Nanobody edits against precorrin-6A reductase

The target is precorrin-6A reductase from Alphaproteobacteria, and the binder is a nanobody; residues are numbered sequentially along each chain.

Target sequence: MTAKADHILLLAGTSEARQLAGTLAETFPESRLSASFAGAVRDLPDLGVPTRVGGFGGTKGLLAFMRHEGITVIVDATHPFAAQMSRNAAEAAKMLKVPLVRLERPCWHPGEADAWTNVLSMDDAAEALPDGARAFLAIGRKEIERFTHRNDIFGLVRMIEPPKTRLPSAWELILSRPPASADDEVSLFLEKNITHVVTKNSGGSRSYAKIEAARVLKLPVIMIARPELPEAETAPTNSALVDRLRQILARGS

Starting nanobody: QVQLVESGGGLVQAGGSLRLSCAASGFAVRIAINHWYRQAPGKEREWVAAILPSDSSTHYADSVKGRFTISRDNAKNTVYLQMNSLKPEDTAVYYCNVRILLDPLHPSIYWGQGTQVTVSA

Everything here is computed, not measured: the structures are modelled, and each outcome is a prediction of binding taken from a model's own scoring of the interface.

Can the Leu101Tyr/Pro107Phe variant out-bind the parent sequence, which at this point is the starting nanobody? Both edits sit in CDR3. The binder's Leu101 packs against the target's Lys218, and its Pro107 rests on the target's Pro130, Thr195 and His196.

Yes, it is predicted to bind better, and both edits are carried forward. Tyr101 hydrogen-bonds to the backbone of the target's Thr195 and packs on Pro220, while Phe107 keeps the old contacts and adds Gly132 and Ala133. The broader aromatic surface probably helps, even though the binder's Asn97 loses its hydrogen bond to the target's Asn193. The edits came together, so neither can claim the gain alone.

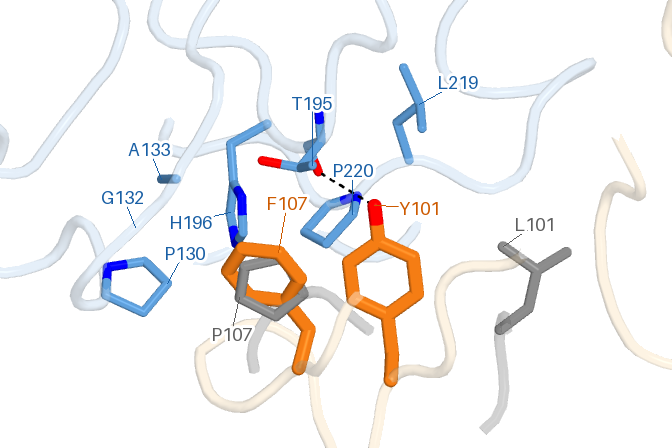
Leu101Tyr and Pro107Phe beside the target's Pro130, Gly132, Ala133, Thr195, His196, Leu219 and Pro220, with old side chains gray, new ones orange and target residues blue. These views use one predicted model apiece and draw its polar contacts as dashes; only those that persist from model to model count as bonds in the text.

Predict the consequence of Ser54Phe/Tyr101Glu/Leu105Tyr for target engagement. In the parent sequence, Ser54 in CDR2 only grazes the target's Lys218. In CDR3, Tyr101 makes the Thr195 and Pro220 contacts just described, and Leu105 lies lightly against Thr117, Ala128, Pro130, His196 and Ile222.

Probably much weaker engagement, so the parent sequence stays. The model finds no pose it can trust, which leaves the new contacts unreadable. One likely factor is Glu101, which puts a negative charge where an aromatic ring had packed on proline.

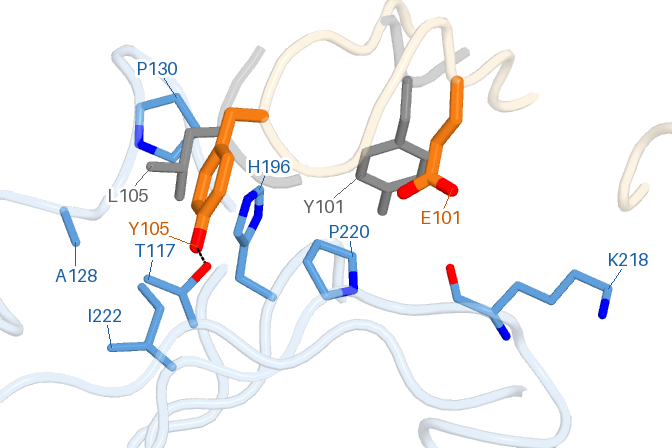
Tyr101Glu and Leu105Tyr near the target's Thr117, Ala128, Pro130, His196, Lys218, Pro220 and Ile222.

State whether Tyr101Arg/Phe107Ile is favourable or unfavourable for binding. Tyr101 bonds to the Thr195 backbone and packs on Pro220; Phe107 covers the target's Pro130, Gly132, Ala133, Thr195 and His196.

Unfavourable, and by a large margin in the prediction; the parent sequence is kept. Again no dependable pose emerges. Both edits remove an aromatic ring from CDR3, and that shared loss may explain the drop, though the edits are not separated.

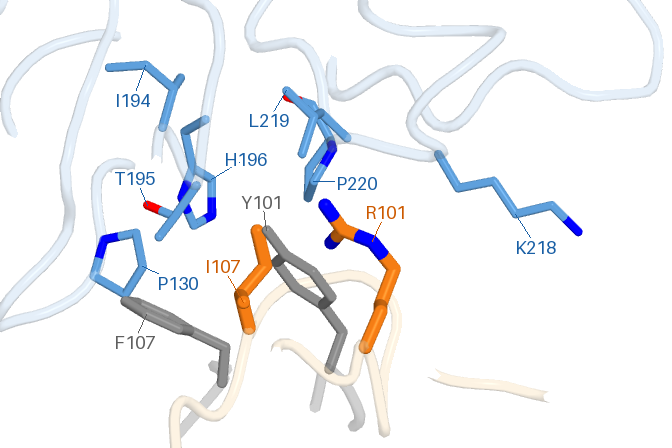
Phe107Ile and Tyr101Arg, with the variant laid onto the earlier design's pose, near the target's Pro130, Ile194, Thr195, His196, Lys218, Leu219 and Pro220.

Does Leu52Trp/Pro53Thr reduce the binder's affinity for the target? These are neighbours in CDR2. Leu52 packs on the target's Val216 and Leu217, and Pro53 on Lys218.

Yes, predicted affinity falls sharply, and neither edit is kept. Trp52 does find partners in the target's Leu190, Leu217 and Lys218, but Thr53 holds nothing steadily, and the binder's Pro104 lets go of Pro220. Trp is much larger than Leu, so crowding is a plausible cause.

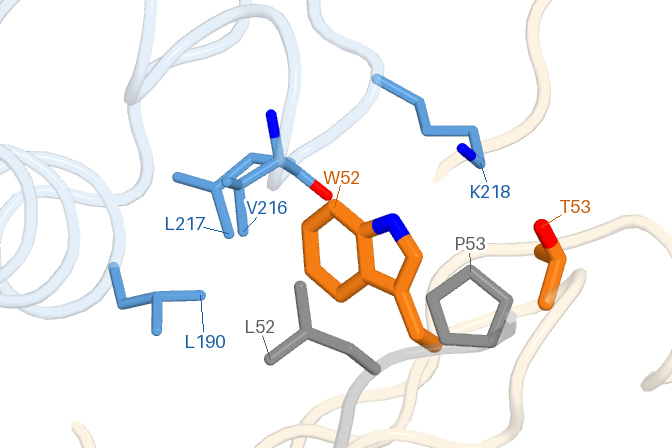
Leu52Trp and Pro53Thr near the target's Leu190, Val216, Leu217 and Lys218.

Can the Ile33Val/Ser54Phe/Ile100Leu variant out-bind the parent sequence? Ile33 in CDR1 packs on the target's Leu217. Ser54 in CDR2 just brushes Lys218, and Ile100 in CDR3 has no lasting contact with the target.

Yes, the model ranks it better, and all three edits join the parent sequence. Oddly, none of the new side chains holds a steady target contact. The changes appear elsewhere: the binder's Asp55 forms a salt bridge with the target's Lys218, His59 reaches Leu217 and Leu105 packs on Ile222, while Pro104 loses Pro220. The benefit may therefore be indirect, and the contacts do not show which edit brings it.

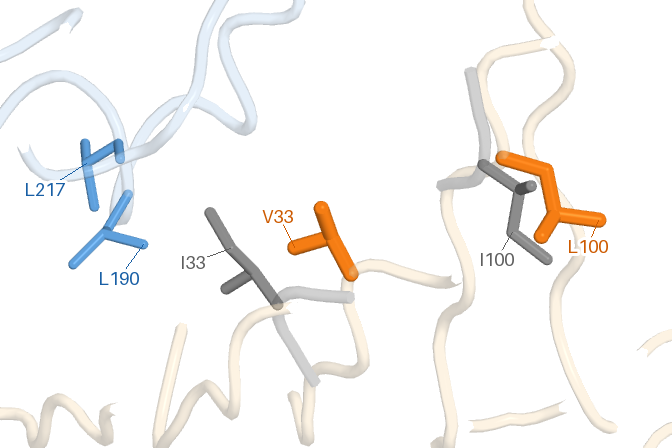
Ile33Val and Ile100Leu near the target's Leu190 and Leu217.

Predict the consequence of Arg99Tyr/Pro104Ile for target engagement. Both are in CDR3. Arg99 hydrogen-bonds to the target's Asn193 and to the backbone of Ile194, and packs on Thr195. Pro104 bonds to His196 through its own backbone.

Probably far weaker engagement, and the parent sequence is unchanged. With no reliable pose to inspect, the contacts cannot say which edit does the harm, or how.

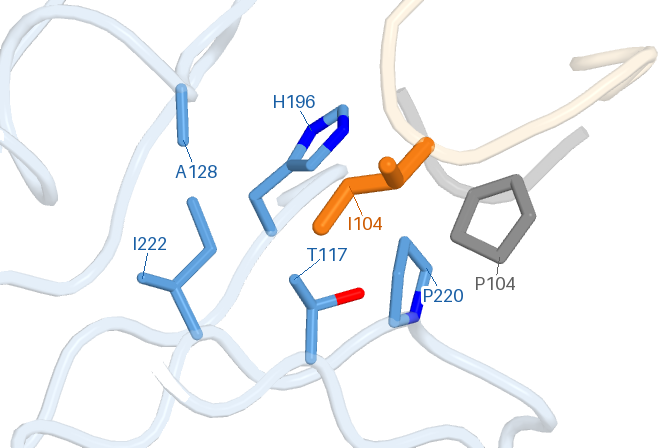
Pro104Ile near the target's Thr117, Ala128, His196, Pro220 and Ile222.

State whether Leu52His/Arg99Glu is favourable or unfavourable for binding. Leu52, in CDR2, packs on the target's Leu217, while Arg99 still holds Asn193, the Ile194 backbone and Thr195.

Unfavourable, according to the model, and the parent sequence remains. The binder adopts a different pose, in which Glu99 packs on the target's Asn238 and Ser239 and bonds to the backbone of Ser239, while His52 touches nothing steadily. Reversing the charge at position 99 may help push the loop off its site, but His52 could contribute too.

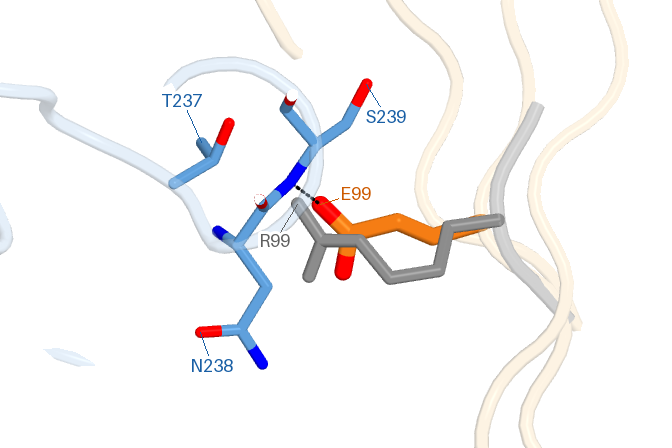
Arg99Glu near the target's Thr237, Asn238 and Ser239, with the old binder laid onto the new pose.

Does Arg99Ile/Ile109Asn reduce the binder's affinity for the target? Arg99 has the polar contacts described above. Ile109, also in CDR3, only skims the target's Arg134, Asn193 and Thr195.

No, predicted affinity increases, and both edits are carried forward. Ile99 keeps only the packing on Thr195, but Asn109 now hydrogen-bonds to the target's Asn193, a sensible match of polar with polar. Around them, the binder's Tyr37 also bonds to Asn193, Val33 packs on Leu217 and Ala50 on Leu190. Leu52 and His59 lose Leu217, and the Asp55 salt bridge breaks. The pair was tried only together.

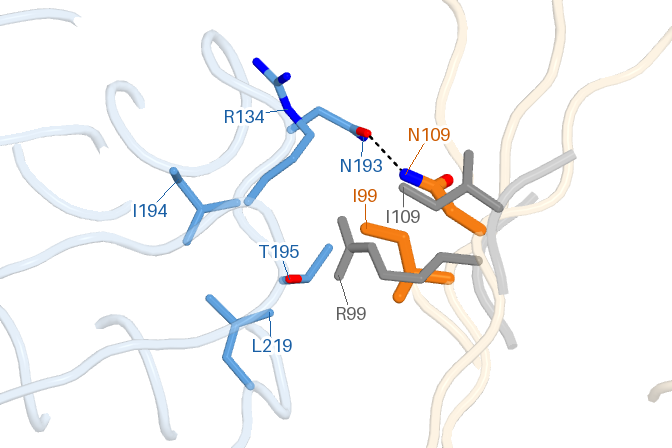
Arg99Ile and Ile109Asn near the target's Arg134, Asn193, Ile194, Thr195 and Leu219.

Can the Val33Thr/Phe54Tyr/Ile99Asn variant out-bind the parent sequence? Val33 packs on the target's Leu217, Phe54 has no steady partner, and Ile99 packs on Thr195.

No, it is predicted to fall short, so the edits are dropped. Asn99 gains a hydrogen bond to the target's Asn193 and keeps Thr195, yet Thr33 barely meets Leu217 and Tyr54 still meets nothing. The binder's Ala50 also loses Leu190, and Tyr101 trades its bond to the Thr195 backbone for one to His196. Thr is more polar than Val, which may suit Leu217 less well.

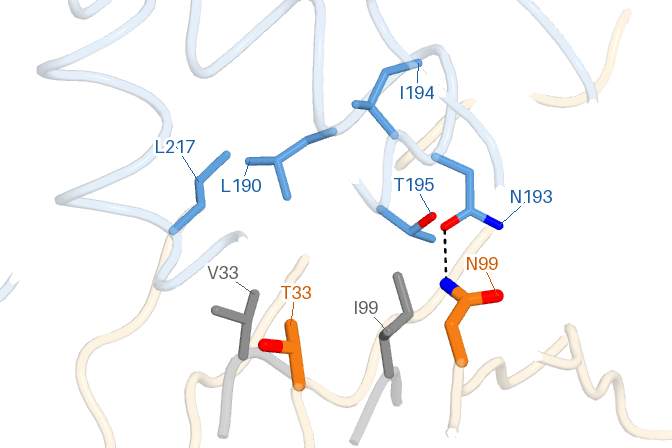
Ile99Asn and Val33Thr near the target's Leu190, Asn193, Ile194, Thr195 and Leu217.

Predict the consequence of Ala50Lys/Asn109Ser for target engagement. Ala50, in CDR2, packs on the target's Leu190, and Asn109 hydrogen-bonds to Asn193.

Probably much weaker engagement; the parent sequence stands. The model commits to no pose. A long, charged Lys in place of a small Ala beside greasy Leu190 is a likely problem, though Ser109 may add to it.

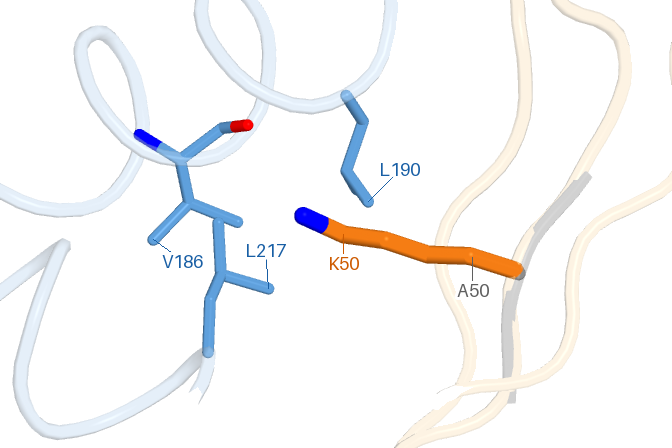
Ala50Lys, with the variant laid onto the earlier design's pose, near the target's Val186, Leu190 and Leu217.

State whether Ser57Ile/Tyr101Pro/Phe107Leu is favourable or unfavourable for binding. Ser57 in CDR2 has no steady target contact. Tyr101 bonds to the Thr195 backbone and packs on Pro220, and Phe107 spans Pro130, Gly132, Ala133, Thr195 and His196.

Strongly unfavourable, the model predicts, and nothing is carried over. No trustworthy pose results. As with the earlier Arg101 and Ile107 pair, both CDR3 aromatics are gone, which probably matters.

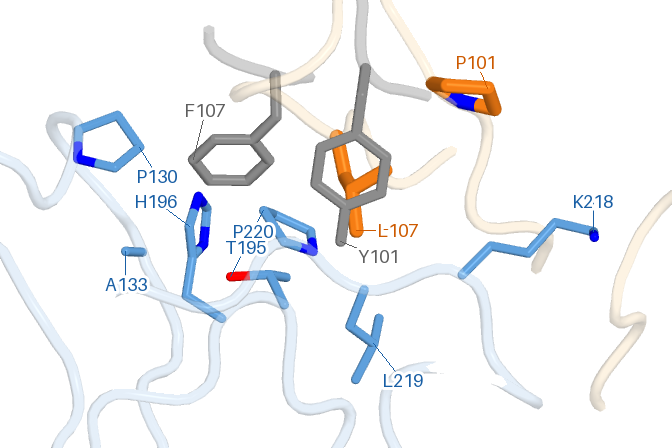
Phe107Leu and Tyr101Pro near the target's Pro130, Ala133, Thr195, His196, Lys218, Leu219 and Pro220.

Does Ala50Pro/Phe107Met reduce the binder's affinity for the target? Ala50 packs on the target's Leu190, and Phe107 holds its broad patch from Pro130 to His196.

Yes, a large drop in affinity is predicted, and the parent sequence is retained. Pro50 still packs on Leu190, but Met107 keeps only Ala133, Thr195 and His196. The binder's Asn97 and Asn109 both lose their bonds to Asn193, and Ile99 leaves Thr195. Met has no aromatic ring to replace Phe's, a probable part of the loss.

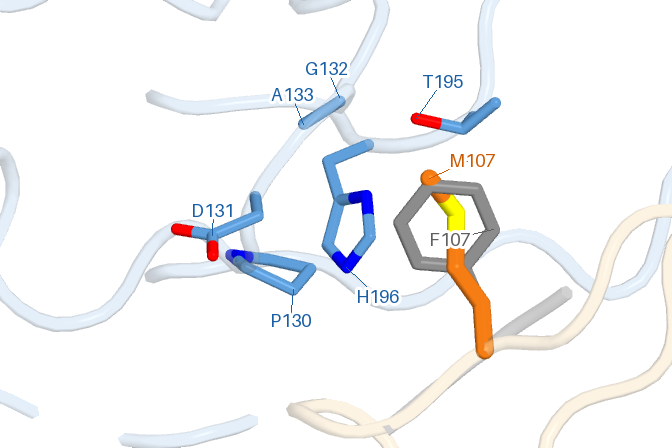
Phe107Met near the target's Pro130, Asp131, Gly132, Ala133, Thr195 and His196.

Can the Leu52Phe/Asn97His/Ile99Met variant out-bind the parent sequence? Leu52 now only skims the target's Val216 and Leu217. In CDR3, Asn97 hydrogen-bonds to Asn193 and Ile99 packs on Thr195.

No, it is predicted to fall far short, and the edits are set aside. The pose is too uncertain to read, so the contacts offer no explanation and the blame cannot be divided.

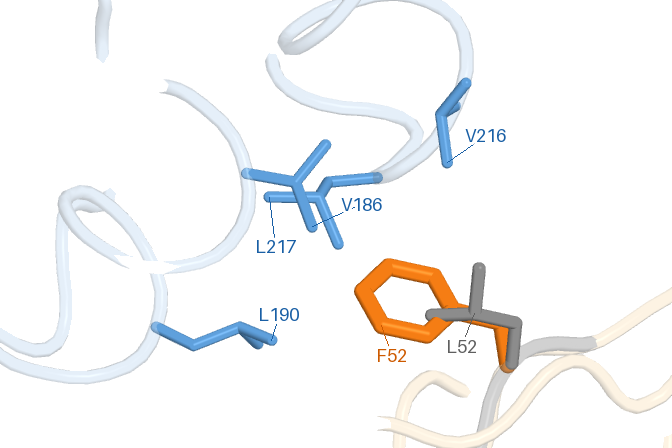
Leu52Phe, with the variant laid onto the earlier design's pose, near the target's Val186, Leu190, Val216 and Leu217.

Predict the consequence of Phe54Trp/Ile99Leu/Tyr101Trp for target engagement. Phe54 has no steady contact, Ile99 packs on the target's Thr195, and Tyr101 bonds to the Thr195 backbone and packs on Pro220.

Probably far weaker engagement, leaving the parent sequence in place. Trp54 gains Lys218, Leu99 keeps Thr195, and Trp101 packs on Thr195, His196 and Pro220. What goes missing is polar: Tyr101's bond to the Thr195 backbone, and the bonds from the binder's Tyr37 and Asn97 to Asn193. Those losses may outweigh the added packing.

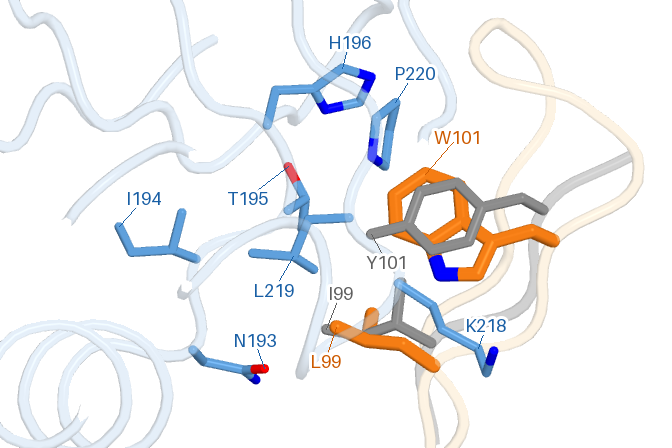
Tyr101Trp and Ile99Leu near the target's Asn193, Ile194, Thr195, His196, Lys218, Leu219 and Pro220.

State whether Leu52Asn/Ile99Leu/Pro104Ala is favourable or unfavourable for binding. Leu52 grazes the target's Val216 and Leu217, Ile99 packs on Thr195, and Pro104 bonds to His196 through its backbone.

Unfavourable, with a large predicted loss, so the parent sequence holds. Yet every edited position keeps its old contacts. The pose shifts and the binder's Leu105 leaves Ile222, but this hardly accounts for so big a drop.

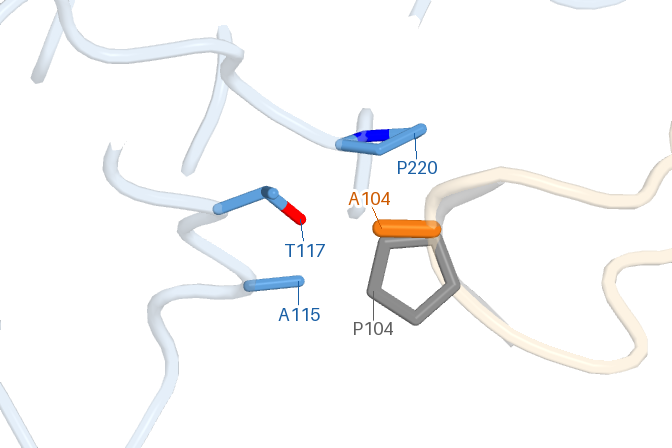
Pro104Ala near the target's Ala115, Thr117 and Pro220.

Does Ala50Gly/Ile99Leu/Pro104Ile reduce the binder's affinity for the target? Ala50 packs on the target's Leu190, Ile99 on Thr195, and Pro104 makes its backbone bond to His196.

Yes, affinity is predicted to fall steeply, and the edits are not kept. Ile104 retains the backbone bond and adds packing on Thr117, Pro220 and Ile222, and Leu99 stays on Thr195. Gly50, however, has no side chain to offer Leu190, and the binder's Val33 and Trp111 lose Leu217 and Asn193. The lost packing around CDR1 and CDR2 may be part of the reason.

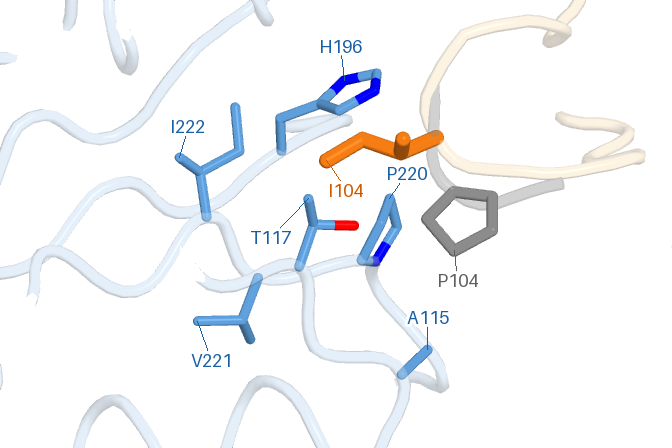
Pro104Ile near the target's Ala115, Thr117, His196, Pro220, Val221 and Ile222.

Which design comes out on top? It is the parent sequence left by Arg99Ile/Ile109Asn, predicted to bind far better than the starting nanobody. It carries Ile33Val, Ser54Phe, Arg99Ile, Ile100Leu, Leu101Tyr, Pro107Phe and Ile109Asn.

Final nanobody: QVQLVESGGGLVQAGGSLRLSCAASGFAVRIAVNHWYRQAPGKEREWVAAILPFDSSTHYADSVKGRFTISRDNAKNTVYLQMNSLKPEDTAVYYCNVILYLDPLHFSNYWGQGTQVTVSA

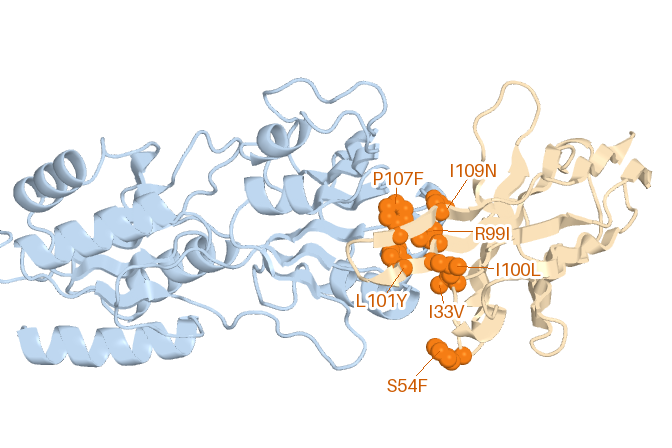
The whole final complex, with the target pale blue, the binder pale orange and the side chains that differ from the start shown as orange spheres.

What does this target want from a binder? The predictions favor a CDR3 that brings aromatic and polar groups to the right places. Position 107 favors Phe, spread over the target's Pro130, Gly132, Ala133, Thr195 and His196; Ile, Leu and Met all appear in much weaker variants. Position 101 favors Tyr, which both packs on Pro220 and bonds to the Thr195 backbone; Glu, Arg, Pro and Trp do not replace it in any variant tried. Asn at 97 and 109 suits the target's polar Asn193. Ile at 99 is the best choice seen, though the reason is unclear, since Leu keeps the same contact in variants that fare badly. Pro104 is also best left alone.

Nearer CDR1 and CDR2, the target's Leu190 and Leu217 favor small or modest greasy side chains: Ala at 50, Val at 33 and Leu at 52. It seems wise to avoid charge at 50 and either bulk or polarity at 52. Phe54 and Leu100 come with a gain but touch nothing steadily, so their value remains uncertain. Since every variant combined several edits, these are preferences to test one at a time, not settled rules.